# Designing a nanobody against the ribonuclease VapC

The starting design is a nanobody that lies across several helices and loops of VapC, a ribonuclease from Actinomycetes. All structures and outcomes here are computed, not measured, and real binding may differ.

Target: MIVLDPSVALAALTGHTRARHAIVDRRLLAPAHIDVELTHALRGLTLGGHIGPTDAHRILDIWRSLAIDRLPLQPLLPRIWELRDNLTGYDAAFVAAAEAHGVPLVTADKKLAAATGPRCAIHLIPS

Starting nanobody: EVQLVESGGGLVQPGGSLRLSCAASGYTSSIFVTGWYRQAPGKGREFVAAIFFYGFTNYADSVKGRFTISRDNSKNTVYLQMNSLRAEDTAVYYCAARLRRRWDTSYWGQGTQVTVSS

Here is the predicted structure of the unmutated complex.
């Protein structure tokens, strides 16, 4: 069981083989705001021409079909706040979710993987 | 937080080649995708090519087979190799990057002029 970072999710959905391998056959957890962050990222990539509108719709359909346990943010807020000197609130939400469930966070972000403050295992997916 | 600087533009004859460079500095490890765009006089800005941080590439139909986007990670530089240039390729070429977590913000270079003329 792992906590899924939006950068890994989006990379897996846009063709990154190692990111796909990291999440296949795994039980996936994420803070509930991941859906909005992923959708917002797809908006940016589509408006920028990086992916076509048809591909963006297909990616969103796949995302909606994935079995992901979404975690409410409210119980995580105290820990997110504790991490404020080390991490952004966005990164801290994923860390707090992983800590609360005693599972690894999987990320493509090297800075997050090297950060001090987290009490969970953080697994970095290479580029 | 990311700065981009284009270079390599200039004047070239039809059928000629140019290589554009986009050098990145700052928080380059957060770049998710780098793209090339162009704007001809009196026209809107259009997508040309993109390269994702894991190496996948996309091209506009108008440049497929003629242009190649590539990356040198040791130099934090993305290239656009432009071959078989045509008059309609005349434009200011811009590179732009999107970062993880900053999905709605593009960081743009200043642009470099490419002119295809006899």

Numbering is sequential along each chain, with no antibody scheme. The binder's Phe32 rests on target Leu10 and Leu45, its Phe53 and Tyr54 sit by target Ala11 and His16, and its framework meets the loop bearing target His50. From CDR3, Trp103 lies against target His40, and Arg101 forms salt bridges with target Asp5, Glu37 and Asp91.

Each step mutates the current lead, the best binder so far.

## Phenylalanine 53 to leucine, tyrosine 54 to isoleucine

Would you expect these mutations to give a stronger or weaker binder? Much weaker, in the prediction. Both CDR2 rings cover target Ala11 and His16, and Tyr54 also hydrogen-bonds to target Thr14. The smaller replacements offer neither flat faces nor a hydroxyl, and the variant finds no reliable pose.

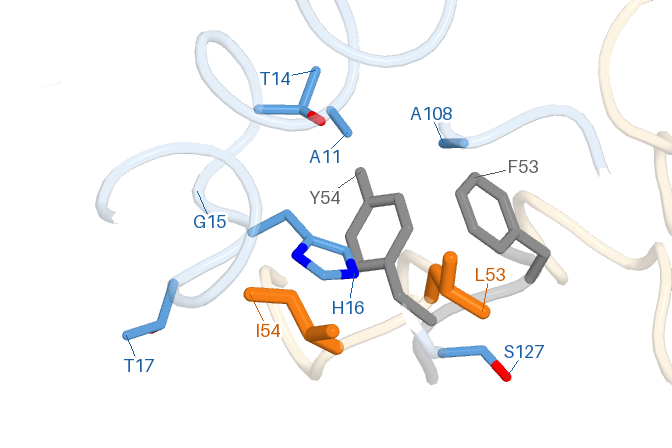
Leu53 and Ile54 near target Ala11, Thr14 and His16, with old side chains gray, new ones orange and target residues blue. Only one of the repeated predictions is pictured each time, with dashes for its possible hydrogen bonds; the description keeps to bonds found in a majority of the models.

## Phenylalanine 32 to leucine, arginine 98 to serine, arginine 101 to tyrosine

With these mutations, would the modelled binder hold on more firmly? No, far less firmly. Its placement becomes uncertain. Leu32 offers less hydrophobic surface, Ser98 may not reach the target Gly44 backbone that arginine bonds to, and Tyr101 cannot form salt bridges.

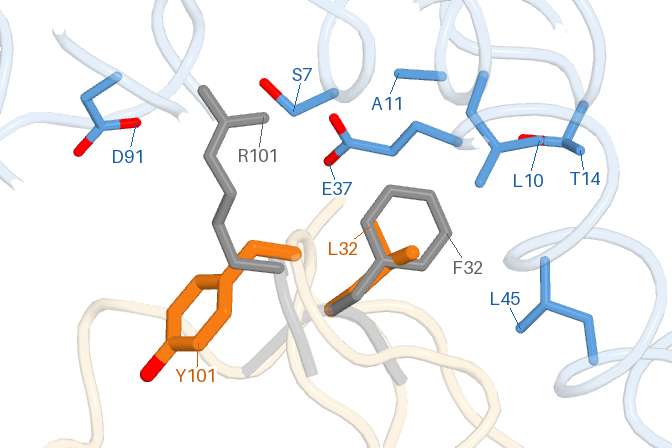
Tyr101 and Leu32 overlaid on the earlier pose, near target Leu10, Glu37, Leu45 and Asp91.

## Tyrosine 27 to glutamate, valine 33 to tyrosine, arginine 101 to asparagine, aspartate 104 to tyrosine

Is this variant predicted to bind more strongly or weakly than the current lead? Far more weakly, with no dependable pose. Tyr27 only grazes target Lys111, but Asn101 gives up a charge, and the new tyrosines may crowd target His50 and His40.

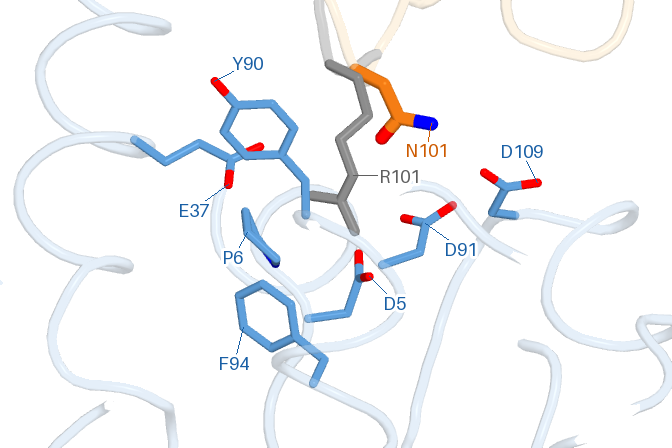
Asn101 overlaid on the earlier pose, near target Asp5, Glu37 and Asp91.

## Valine 33 to histidine, phenylalanine 52 to isoleucine, phenylalanine 56 to glutamate, asparagine 58 to threonine

Should this set strengthen or weaken predicted binding? It weakens it greatly, leaving the pose unresolved. The two phenylalanines contribute little contact, whereas Val33 touches target His50 and Asn58 hydrogen-bonds to its backbone. Disturbing both may unsettle that loop's fit.

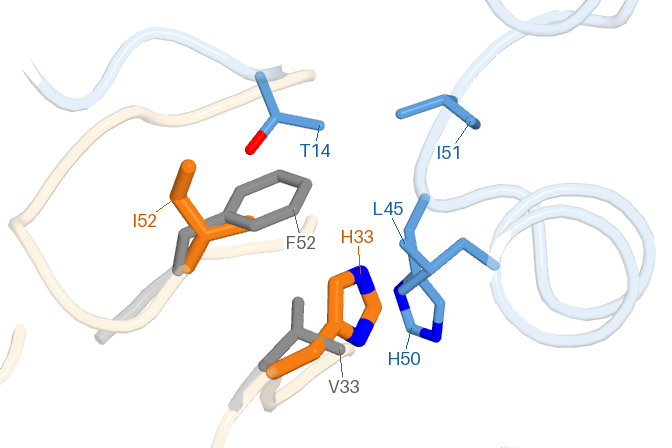
Ile52 and His33 overlaid on the earlier pose, near target Leu45, His50 and Ile51.

## Tyrosine 54 to threonine, phenylalanine 56 to glutamine, arginine 101 to asparagine, tryptophan 103 to serine

Would the predicted grip tighten here? No, it loosens sharply, and no clear pose emerges. Three well-connected side chains shrink together. Among them, Trp103 covers target Leu10, His40 and Ala41 and hydrogen-bonds to Glu37, a span serine cannot match.

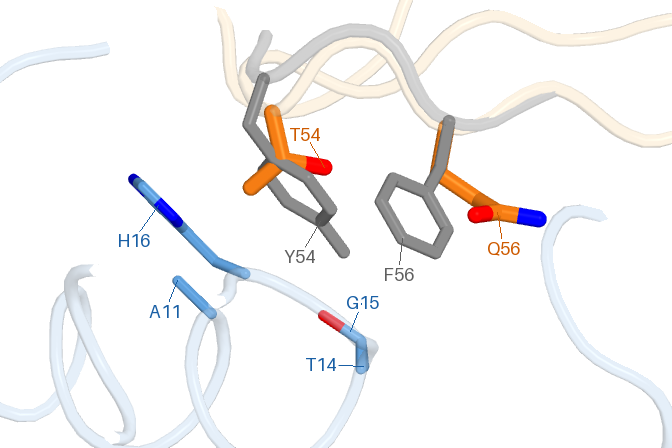
Thr54 and Gln56 overlaid on the earlier pose, near target Thr14, Gly15 and His16.

## Valine 33 to lysine, phenylalanine 56 to tyrosine, arginine 101 to tyrosine

Does this variant model as stronger or weaker than the current lead? Much weaker, again without a trustworthy pose. Tyr56 is a mild change at the rim, so likelier causes are the long, charged Lys33 beside target His50 or a neutral ring among the target's acids.

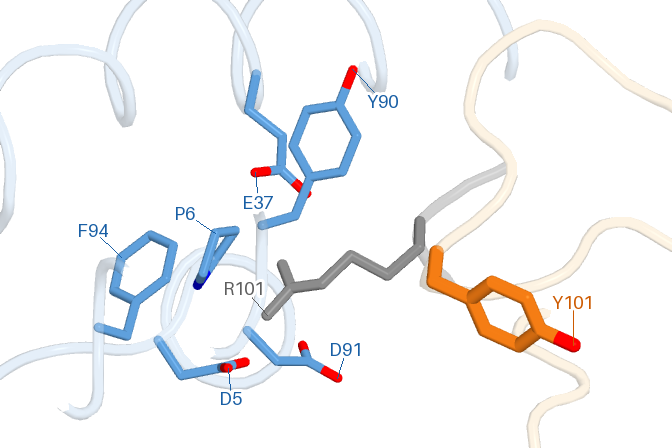
Tyr101 overlaid on the earlier pose, near target Asp5, Glu37 and Asp91.

## Phenylalanine 53 to glutamine, asparagine 58 to tyrosine

Would you expect stronger or weaker binding from this pair? The prediction is far weaker, with no settled placement. Polar glutamine replaces a ring nestled among target Ala11, His16, Ala108 and Ser127, while tyrosine may not reproduce Asn58's bond to the target backbone.

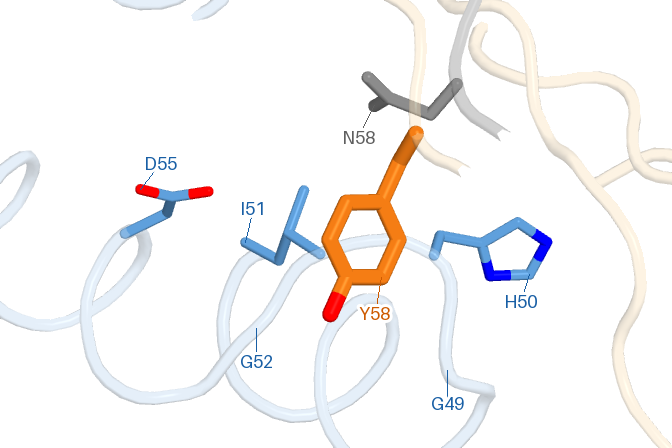
Tyr58 beside target Gly49, His50 and Ile51.

## Phenylalanine 56 to leucine, arginine 100 to methionine

Would these mutations firm up the modelled hold? Yes, greatly, and both are kept. Arg100 touches only target Ser7, whereas flexible, uncharged Met100 also reaches Ala108 and Asp109. The binder's Ser29 and Ser30 gain contacts with target Lys110 and Asp109 respectively. Leu56, like the ring before it, only brushes target Thr14, so methionine is the likelier contributor, though it is not tested alone.

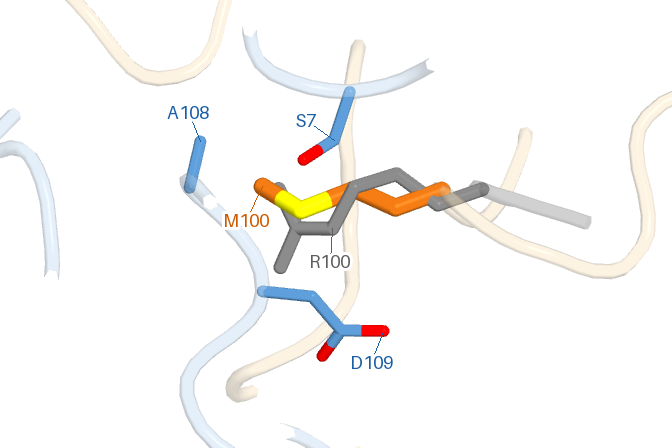
Met100 beside target Ser7, Ala108 and Asp109.

## Phenylalanine 53 to leucine, aspartate 104 to asparagine

Is this variant predicted to be stronger or weaker than the new lead? Much weaker, and its pose is unreliable. Asn104 keeps aspartate's shape beside target His40 but drops its charge. Either mutation could be responsible, although losing the Phe53 ring is a recurring suspect.

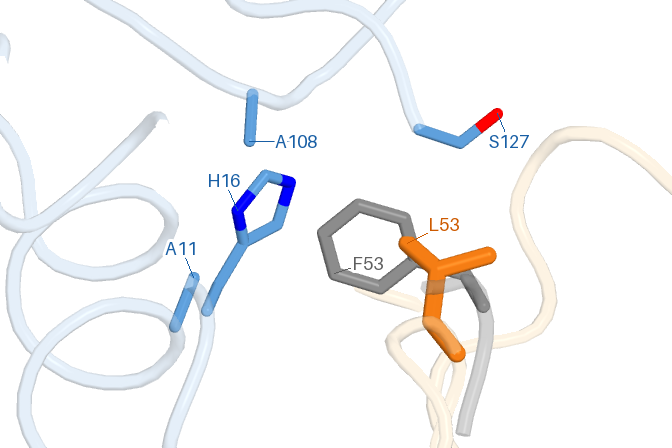
Leu53 near target Ala11, His16, Ala108 and Ser127.

## Serine 30 to arginine, arginine 98 to tyrosine

Would you call this a stronger or weaker binder in the model? Weaker. Arg30 turns a hydrogen bond with target Asp109 into a salt bridge, but brings positive charge close to target Lys111. Tyr98 adds contact with target Ala41 and Leu45, while the binder's Ala50 leaves target His50. Repulsion may outweigh the gains.

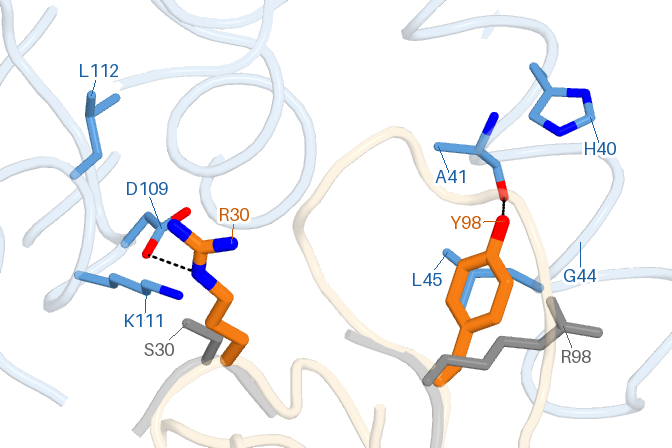
Tyr98 and Arg30 near target Ala41, Gly44, Leu45, Asp109 and Lys111.

## Serine 29 to glycine, asparagine 58 to arginine

Would this pair be expected to hold the target more firmly? Yes, and both carry forward. Ser29's packing against target Lys110 gives way to a backbone-to-backbone hydrogen bond, perhaps helped by glycine's flexibility. Arg58 keeps the bond to target His50's backbone and now also lies against that residue.

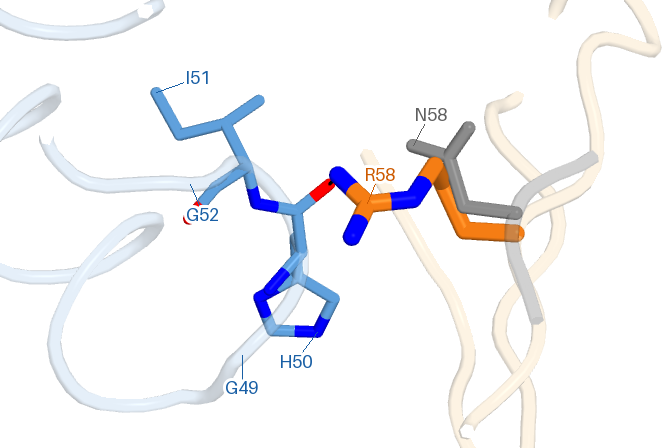
Arg58 beside target Gly49, His50 and Ile51.

## Aspartate 104 to glutamate, threonine 105 to isoleucine

Against the current lead, is predicted binding stronger or weaker? Weaker. Glu104 touches target His40 as aspartate does, and position 105 makes no lasting contact either way. The binder's Trp103 loses its hydrogen bond to target Glu37, suggesting an indirect cost.

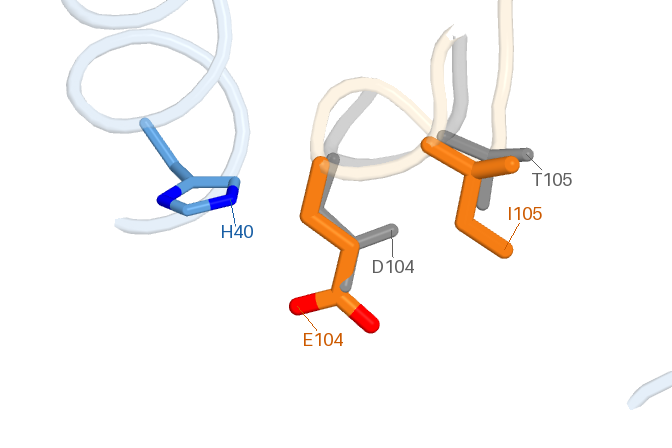
Glu104 and Ile105, with target His40.

## Tyrosine 27 to glutamate, valine 33 to threonine, arginine 101 to glycine

Would these mutations make a stronger or weaker predicted binder? Stronger, and all three stay. Glu27 adds a salt bridge to its contact with target Lys111. Thr33, about valine's size, adds a hydrogen bond to target His50 and contact with Leu45. Gly101 surrenders arginine's one remaining salt bridge, to target Asp91, so that charge is dispensable in this setting.

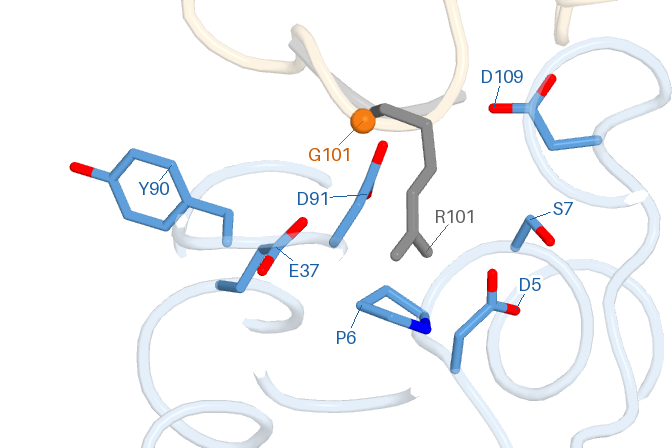
Gly101 near target Asp5, Glu37 and Asp91.

## Phenylalanine 32 to tyrosine, leucine 56 to asparagine, arginine 102 to glutamate

Would the computed hold be firmer with these? No, less firm. Tyr32 trades packing on target Ala11 for a hydrogen bond to its backbone, Asn56 stays peripheral, and Glu102 removes a positive charge near target Lys111 without making steady contact. The binder's Phe52 and Tyr54 lose touch with target Thr14 and Ser127 respectively, but these mixed changes leave the cause unclear.

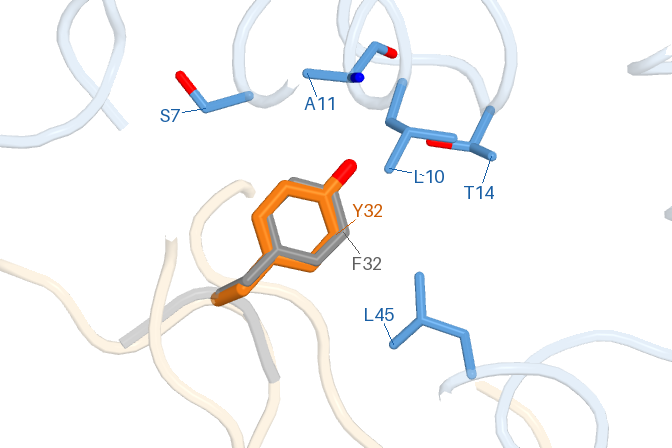
Tyr32 near target Leu10, Ala11 and Leu45.

## Phenylalanine 53 to glutamine, arginine 58 to tyrosine, methionine 100 to glutamine

Is this variant expected to bind more strongly or weakly than the current lead? Far more weakly, with no credible pose. Arg58 by now only skims target His50, so suspicion falls more on the glutamines, which replace two hydrophobic side chains touching target Ala108.

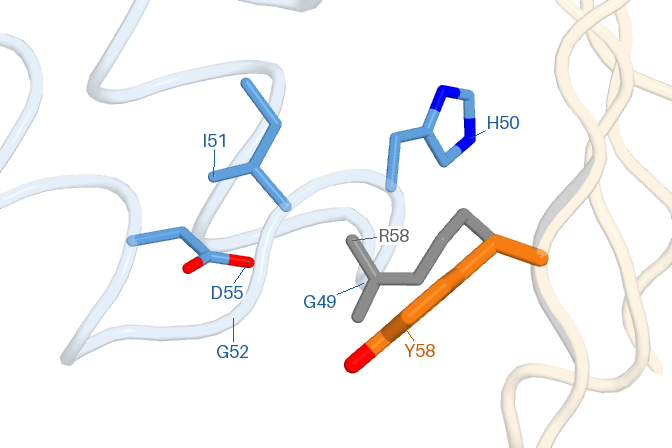
Tyr58 overlaid on the earlier pose, near target Gly49, His50 and Ile51.

## Tyrosine 54 to histidine, arginine 98 to leucine, aspartate 104 to glutamate, threonine 105 to isoleucine

Would you expect stronger or weaker binding from this set? The prediction is stronger, and all four are kept. His54 retains a ring against target Ala11 and His16 and a hydrogen bond to Thr14. Leu98 extends arginine's contact with target Gly44 to hydrophobic Leu45. Glu104 sits closer against target His40, and Ile105 grazes target Gly48 and His50. Those two hurt as a pair earlier, so they may depend on context or simply ride along.

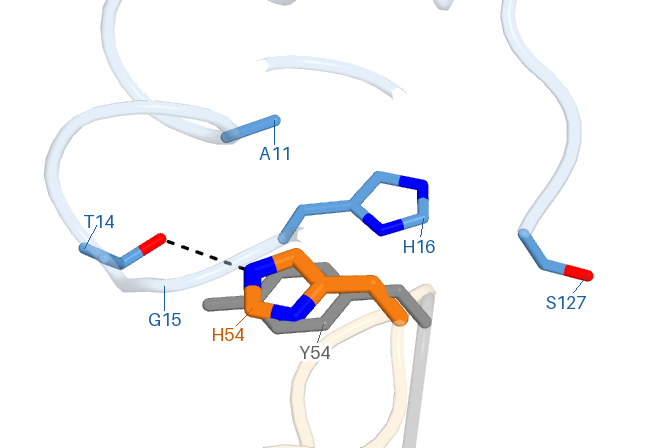
His54 beside target Ala11, Thr14 and His16.

## What the predictions favor

This last variant is the best overall, with a confidently modelled interface and much stronger predicted binding than the start.

Final nanobody: EVQLVESGGGLVQPGGSLRLSCAASGETGSIFTTGWYRQAPGKGREFVAAIFFHGLTRYADSVKGRFTISRDNSKNTVYLQMNSLRAEDTAVYYCAALLMGRWEISYWGQGTQVTVSS

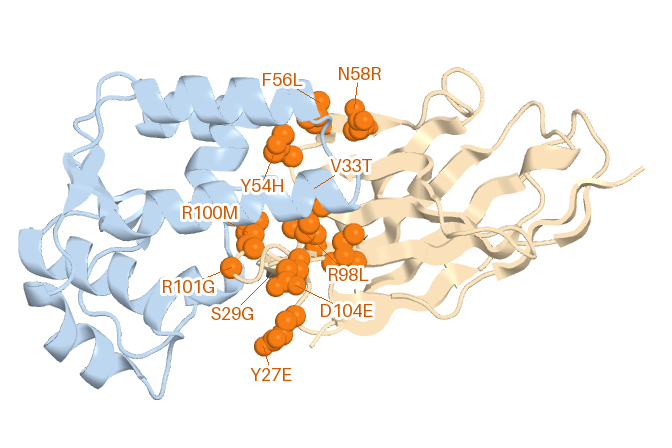
The final complex, with the target pale blue, the binder pale orange and side chains that differ from the start as orange spheres.

The predictions favor a hydrophobic core: binder Phe32 and Leu98 against target Leu45, Phe53 and Met100 against target Ala108, and Trp103 over target Leu10 and His40. Around it they favor a hydrogen-bonding ring at 54 for target Thr14, a compact threonine at 33 alongside Tyr37 and Arg58 for the target His50 loop, and Glu27, Gly29 and Ser30 for target residues 109 to 111.

Since mutations come in groups, individual credit remains an inference. The pattern argues against removing the Phe53 ring, enlarging position 33, putting tyrosine at 58, placing tyrosine or asparagine at 101, where glycine is tolerated, and adding positive charge near target Lys111.